Shaping a nanobody against a DUF3846 protein

The target is a DUF3846 domain-containing protein from Priestia aryabhattai: MLKVIIVEPNEMPYVREIGDGLYCMRKIVGGYIECVNLGIGLTLVCNEEGKLNGLPPNRIVGGDVIAGTFFLTKREANTGDFVDLSELEIEMLMNDFCEFVIGR

The starting binder is a nanobody: QVQLQESGGGSVQAGGSLTLSCAASGYTGNLAIMGWFRQAPGKENEGVAAIRVKSGSTTYADSVKGRFTISRDNAKDTVYLRMNSLKPEDTAIYYCASFNLNPDTGLINFYWGQGTQVTVSS

A model of the two together, with the target as the first chain:
């Protein structure tokens, strides 16, 4: 199980524990996953073809519109394995994504 | 763009103290939060301490509470991490990080520095 932050279009972010397999991740984003490195192990996981599949615009991150539901997680630097977000990391990330809803 | 430059790393004996500095330069007016992460060999990156620019409120990892203090000099766009009672477990590369809002687009940008090594000998 992984503790992650789920960000749905036009909704406030929320913390959830999810299964750590690709099946669970694909269900959350609605397709094949794309990982975007935010730095220092922090990772955004979104639908690889979200724009092509007409998923609703969600947030602007790193100069790009992310379409559809995505989640924020952490990856271990040496292995690339997904790991839990800490309470401090959740605190740092939650506020930033709460304020940047497209269309507000 | 924002650039972050860490300094103050080095070697100390267990029980010693160090203060890290992170100077922010460039387009710094929209910084929302500044903080420190660390990476020990063979371990995942972990958040250490953060300070919110506007409110000044601070958050710490449980492993450093009571030993580390984060502070910010608003006039200099500089964040400090005062580390007391250092343990060998604190040995890591320490990275300064910042997240900011672009008010024109709502764009979230993530910035981090090159890191500074802290080594604590037993």
């Amino acid at each position: 199980m992984l503790k992650v932050i789920i960000v749905e279009p036009n909704e406030m972010p929320y913390v959830r524990e999810i299964g750590d397999g690709l099946y669970c991740m694909r269900k959350i984003v609605g397709g094949y996953i794309e990982c975007v490195n935010l730095g220092i192990g922090l990772t955004l996981v979104c639908n690889e073809e979200g724009k092509l599949n007409g998923l609703p615009p969600n947030r602007i991150v790193g100069g790009d519109v992310i379409a559809g539901t995505f989640f924020l997680t952490k990856r271990e630097a040496n292995t690339g394995d997904f790991v839990d977000l800490s309470e401090l990391e959740i605190e740092m990330l939650m506020n930033d994504f709460c304020e940047f809803v497209i269309g507000r | 763009q924002v650039q972050l430059q860490e300094s103050g790393g080095g070697s100390v004996q267990a029980g010693g103290s160090l203060t890290l500095s992170c100077a922010a330069s460039g387009y710094t007016g929209n910084l929302a939060i500044m903080g420190w992460f660390r990476q020990a060999p063979g371990k995942e990156n972990e958040g250490v301490a953060a300070i919110r620019v506007k409110s000044g409120s601070t958050t710490y990892a449980d492993s450093v509470k009571g030993r580390f203090t984060i502070s910010r000099d608003n006039a200099k766009d500089t964040v400090y991490l005062r580390m007391n009672s250092l343990k060998p477990e604190d040995t890591a590369i320490y990275y300064c990080a910042s997240f900011n809002l672009n008010p024109d687009t709502g764009l979230i940008n993530f910035y981090w520095g090159q890191g500074t090594q802290v080594t604590v000998s037993s």

The site combines a target helix, carrying L88, M92 and L93 among acidic residues, with nearby strands and loops bearing L38, I40, L42 and I60. The nanobody covers it with both its CDR loops and its framework. All structures and binding effects here are computed, not measured, and may be mistaken. Numbering is sequential along each chain, and each design is compared with the best so far, called the reference.

What does P103→Y do in CDR3, where the proline makes no lasting contact? The design is predicted to bind much more tightly and becomes the reference. Y103 lies against target V7, P13 and D96, and hydrogen-bonds to the backbone of target L93 and, through its own backbone, to target R59. An idle position seems to have become an anchor.

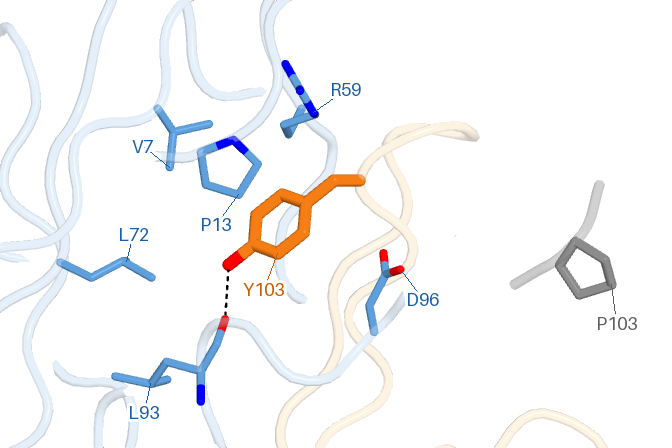
P103→Y near target V7, P13, R59, L93 and D96, with the old side chain gray, the new one orange and target residues blue. The close-ups each come from a single predicted structure, whose polar contacts are dashed; the discussion ignores those that don't recur across predictions.

What about N100→S, at another CDR3 residue with no steady partner? Predicted binding is much weaker. The serine finds no partner either, and framework E44 stops packing against target V83, but these small shifts hardly explain the loss.

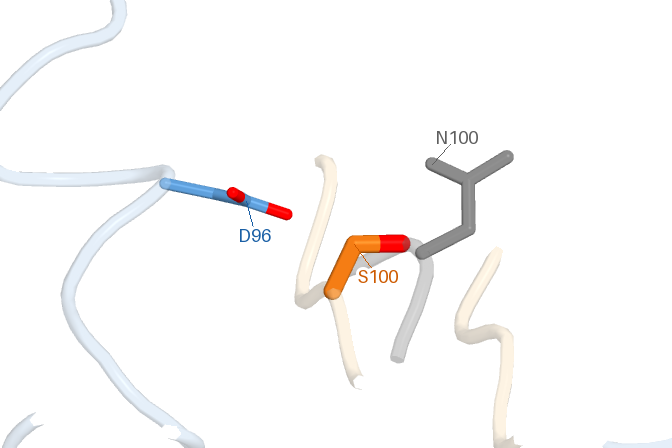
N100→S beside target D96.

How does R52→T + G106→W + F110→Y fare? R52 forms a salt bridge with target E91, G106 shares a backbone hydrogen bond with target I60, and F110 touches target L38, V61 and L93. This design is predicted to bind far more weakly. No reliable pose emerges, and no single mutation can be blamed.

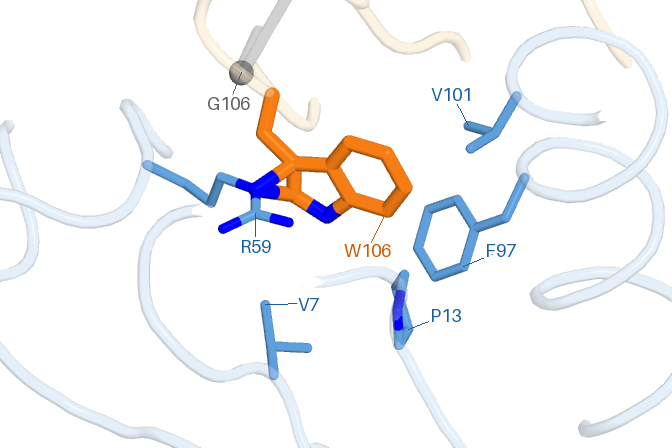
G106→W with target R59, F97 and V101.

What comes of F99→L, where a CDR3 ring rests on target L42, M92 and L93? The nanobody is expected to bind much more weakly. Leucine touches target D96 instead, and binder E44 loses its salt bridge to target K74. The smaller side chain probably cannot cover the hydrophobic patch.

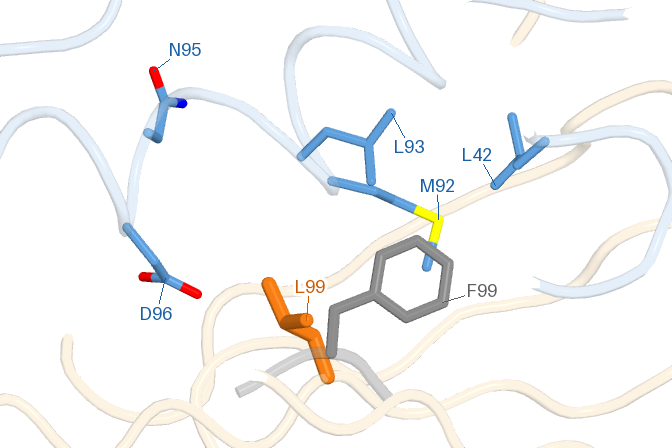
F99→L among target L42, M92, L93 and D96.

And A32→T + F99→I + N102→D, which replaces that ring along with residues that graze target N95 and D96, respectively? It is predicted to bind more weakly. T32 hydrogen-bonds to target D96, D102 makes no stable contact, and I99 keeps target M92 but loses L42 and L93. Poorer hydrophobic coverage is plausible again, though the effects cannot be separated.

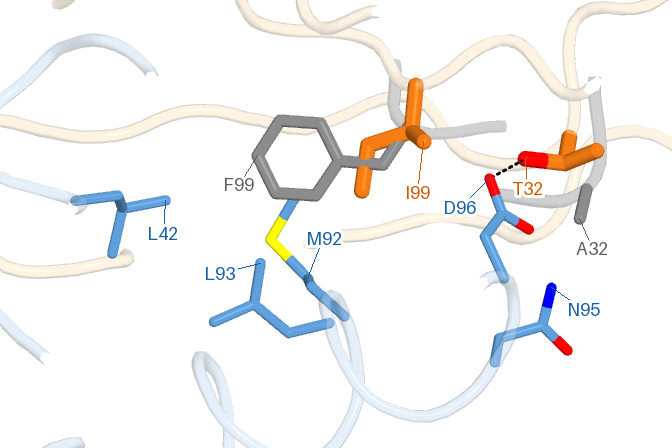
F99→I + A32→T near target M92, L93 and D96.

What happens with I33→Y + D104→E + G106→R? I33 in CDR1 contacts target M92 and N95, D104 brushes target D96, C98 and V101, and G106 bonds to target I60. The prediction is much weaker binding, with a pose too uncertain to show why.

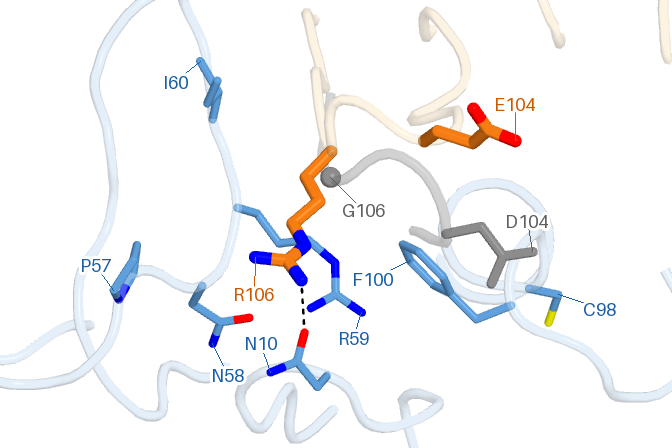
G106→R + D104→E near target R59, I60, C98 and F100.

How does G35→N play out, at a CDR1 glycine just within reach of target M92? The design is predicted to bind far more weakly and has no dependable pose. There may be too little room for asparagine here.

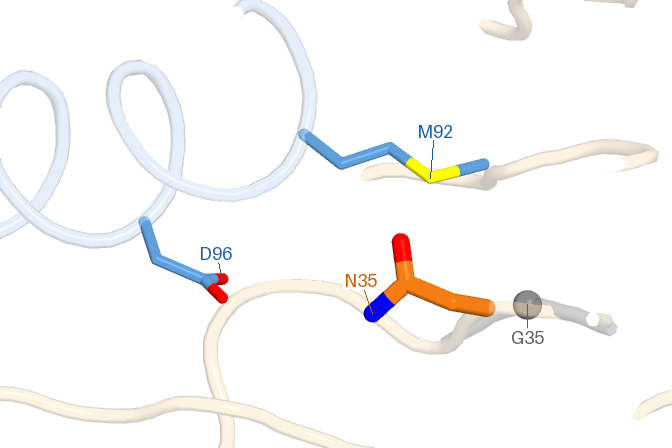
G35→N with target M92 and D96.

What does I33→Y do alone, where isoleucine meets target M92 and N95? It is predicted to bind more tightly, so Y33 joins Y103 in the reference. The tyrosine keeps both contacts and adds target E91, while framework N45 gains hydrogen bonds to the backbone of target R75 and A77. The larger ring likely covers more of the helix.

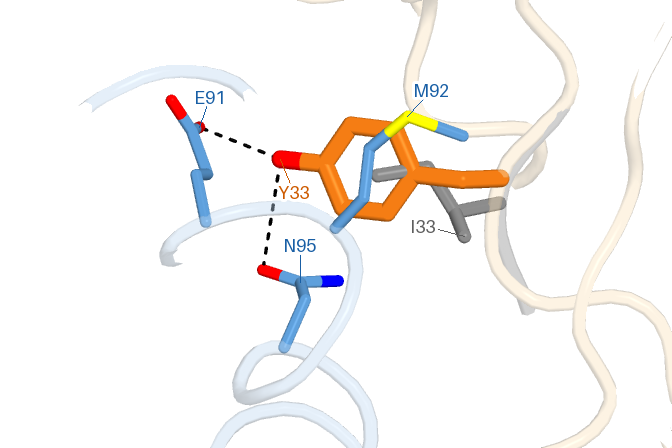
I33→Y against target E91, M92 and N95.

Where does K54→S + Y103→R + G106→R lead? K54 in CDR2 has no regular partner, Y103 now lies against target V7, M12 and P13, and G106 retains its backbone bond. Modelled binding is much weaker. Neither S54 nor R103 holds a contact, and R106 only skims target N10, N58 and I60. Losing both CDR3 attachments may be responsible.

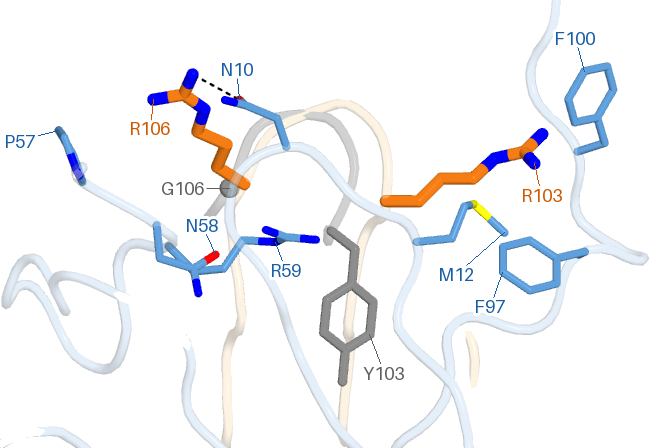
Y103→R + G106→R near target N10, M12, N58 and R59.

What is the effect of G106→R by itself, at the glycine bonded to target I60? This nanobody is predicted to bind much more weakly. Arginine reaches target F100, but the backbone bond disappears and binder Y103 leaves target V7. In this version of the loop, the new contact apparently does not repay those losses.

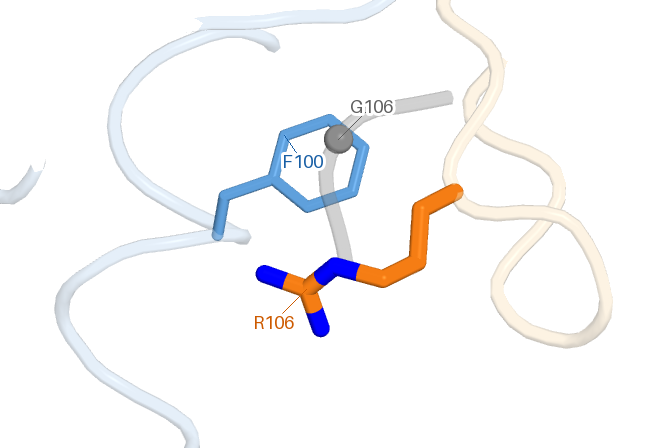
G106→R beside target F100.

How does N100→S, at that unengaged asparagine, behave with Y33 in place? Binding is again predicted to be far weaker, this time without a trustworthy pose. Asparagine might support this loop's shape, but target contacts offer no explanation.

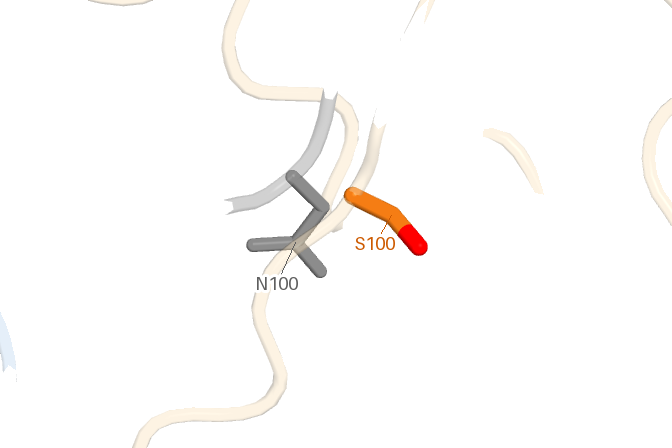
N100→S, with no target residue near enough to draw.

What follows from Y33→H + L101→F + F110→L? Y33 covers target E91, M92 and N95, L101 meets target L93 and D96, and F110 meets target L38 and L93. The design is expected to bind much more weakly. H33 trades target E91 for a hydrogen bond to D96, and both new CDR3 residues lose target L93. Uncovering that leucine may contribute.

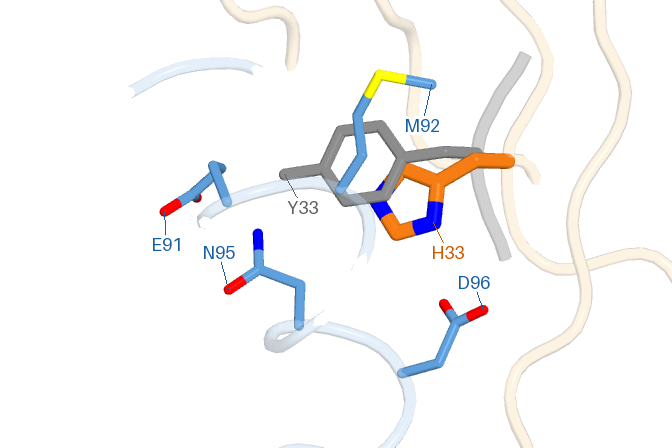
Y33→H with target E91, M92, N95 and D96.

What of Y33→F + T59→Q + F99→D? Besides two rings on the helix, this changes T59 in CDR2, which touches target L88 and hydrogen-bonds to target E91. It is predicted to bind far more weakly. The pose shifts, F33 retains only target M92, and Q59 lacks the hydrogen bond. D99 sits near target D96, where like charges probably repel.

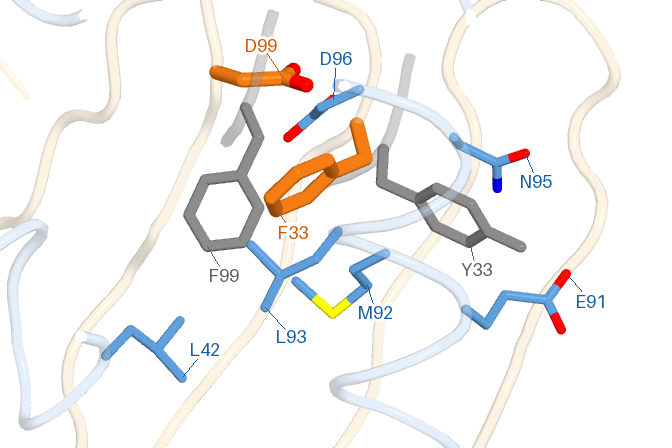
Y33→F + F99→D near target E91, M92, L93 and D96.

What does Y103→F change, given that the tyrosine touches target V7, M12 and P13 and hydrogen-bonds to target R59 and L93? Computed binding becomes much weaker. Phenylalanine still reaches target V7 and P13, but both hydrogen bonds vanish, suggesting that the hydroxyl helps position the loop.

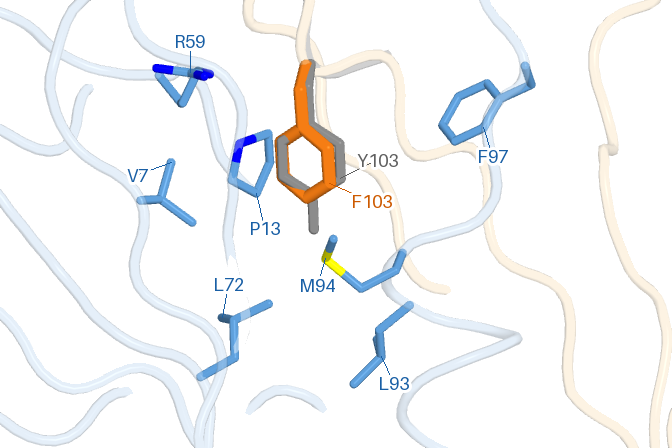
Y103→F among target V7, P13, R59 and L93.

How does N100→S + G106→R + L107→N turn out? N100 has no steady contact, while G106 and L107 both engage target I60. The design is predicted to bind more tightly, and all three mutations enter the reference. N107 keeps target I60 and hydrogen-bonds to the backbone of target G62 and G63. R106 bonds to the backbone of target F100, and S100 grazes target D96. Since the other two mutations each hurt alone, N107 may allow a loop arrangement that suits them, though it is never tested separately.

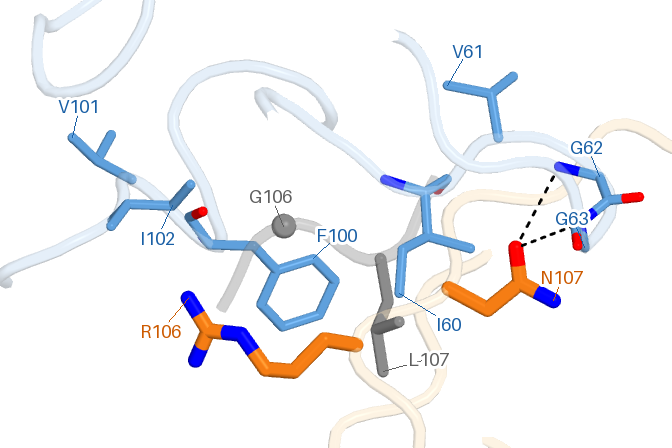
L107→N + G106→R with target I60, G62, G63 and F100.

What does N30→G + L31→I + A32→T do in CDR1, where only the alanine lightly touches target N95 and D96? Predicted binding is tighter, and the mutations are kept. G30 and I31 make no sustained contact, while T32 packs against and hydrogen-bonds to target D96. That bond is a plausible contributor, but it also appears in an earlier, unfavorable combination, and no design isolates it.

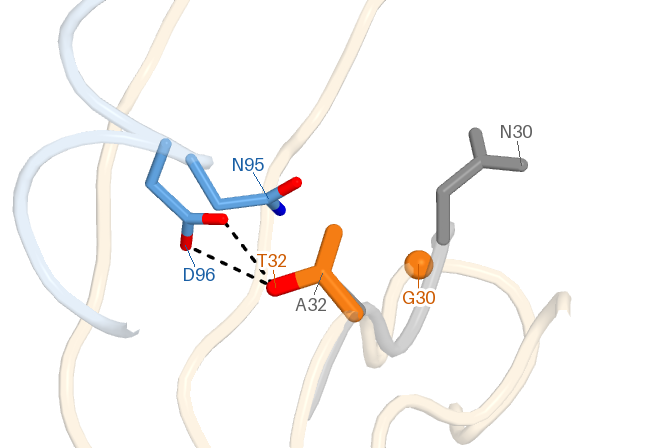
A32→T + N30→G near target N95 and D96.

The best design overall carries N30→G + L31→I + A32→T + I33→Y + N100→S + P103→Y + G106→R + L107→N and is predicted, with a confidently modelled interface, to bind much more tightly than the start. Its sequence is: QVQLQESGGGSVQAGGSLTLSCAASGYTGGITYMGWFRQAPGKENEGVAAIRVKSGSTTYADSVKGRFTISRDNAKDTVYLRMNSLKPEDTAIYYCASFSLNYDTRNINFYWGQGTQVTVSS

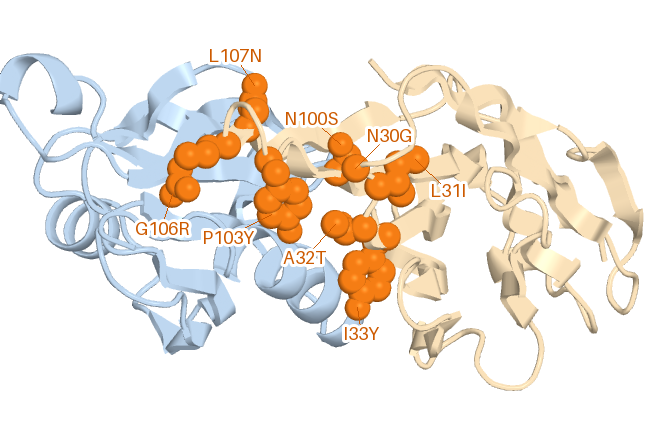
The final complex, with the target pale blue, the binder pale orange and the changed side chains as orange spheres.

The predictions favor a binder with an aromatic core: Y33 along target E91, M92 and N95, F99 on target M92 and L93, and F110 on target L38, L93 and F97. Framework F37 and W112 cover target I40 and L42, while E44 pairs with target K74. Around this core they favor hydrogen-bonding side chains. These include tyrosine at binder position 103, which ends up against target E99 and F100, and possibly threonine at 32. Binder R106 and N107 bond to the target's backbone and are favored as a set with S100.

The same predictions argue against smaller or acidic replacements for binder F99, asparagine at 35, removing the hydroxyl at 103, and introducing S100 or R106 alone.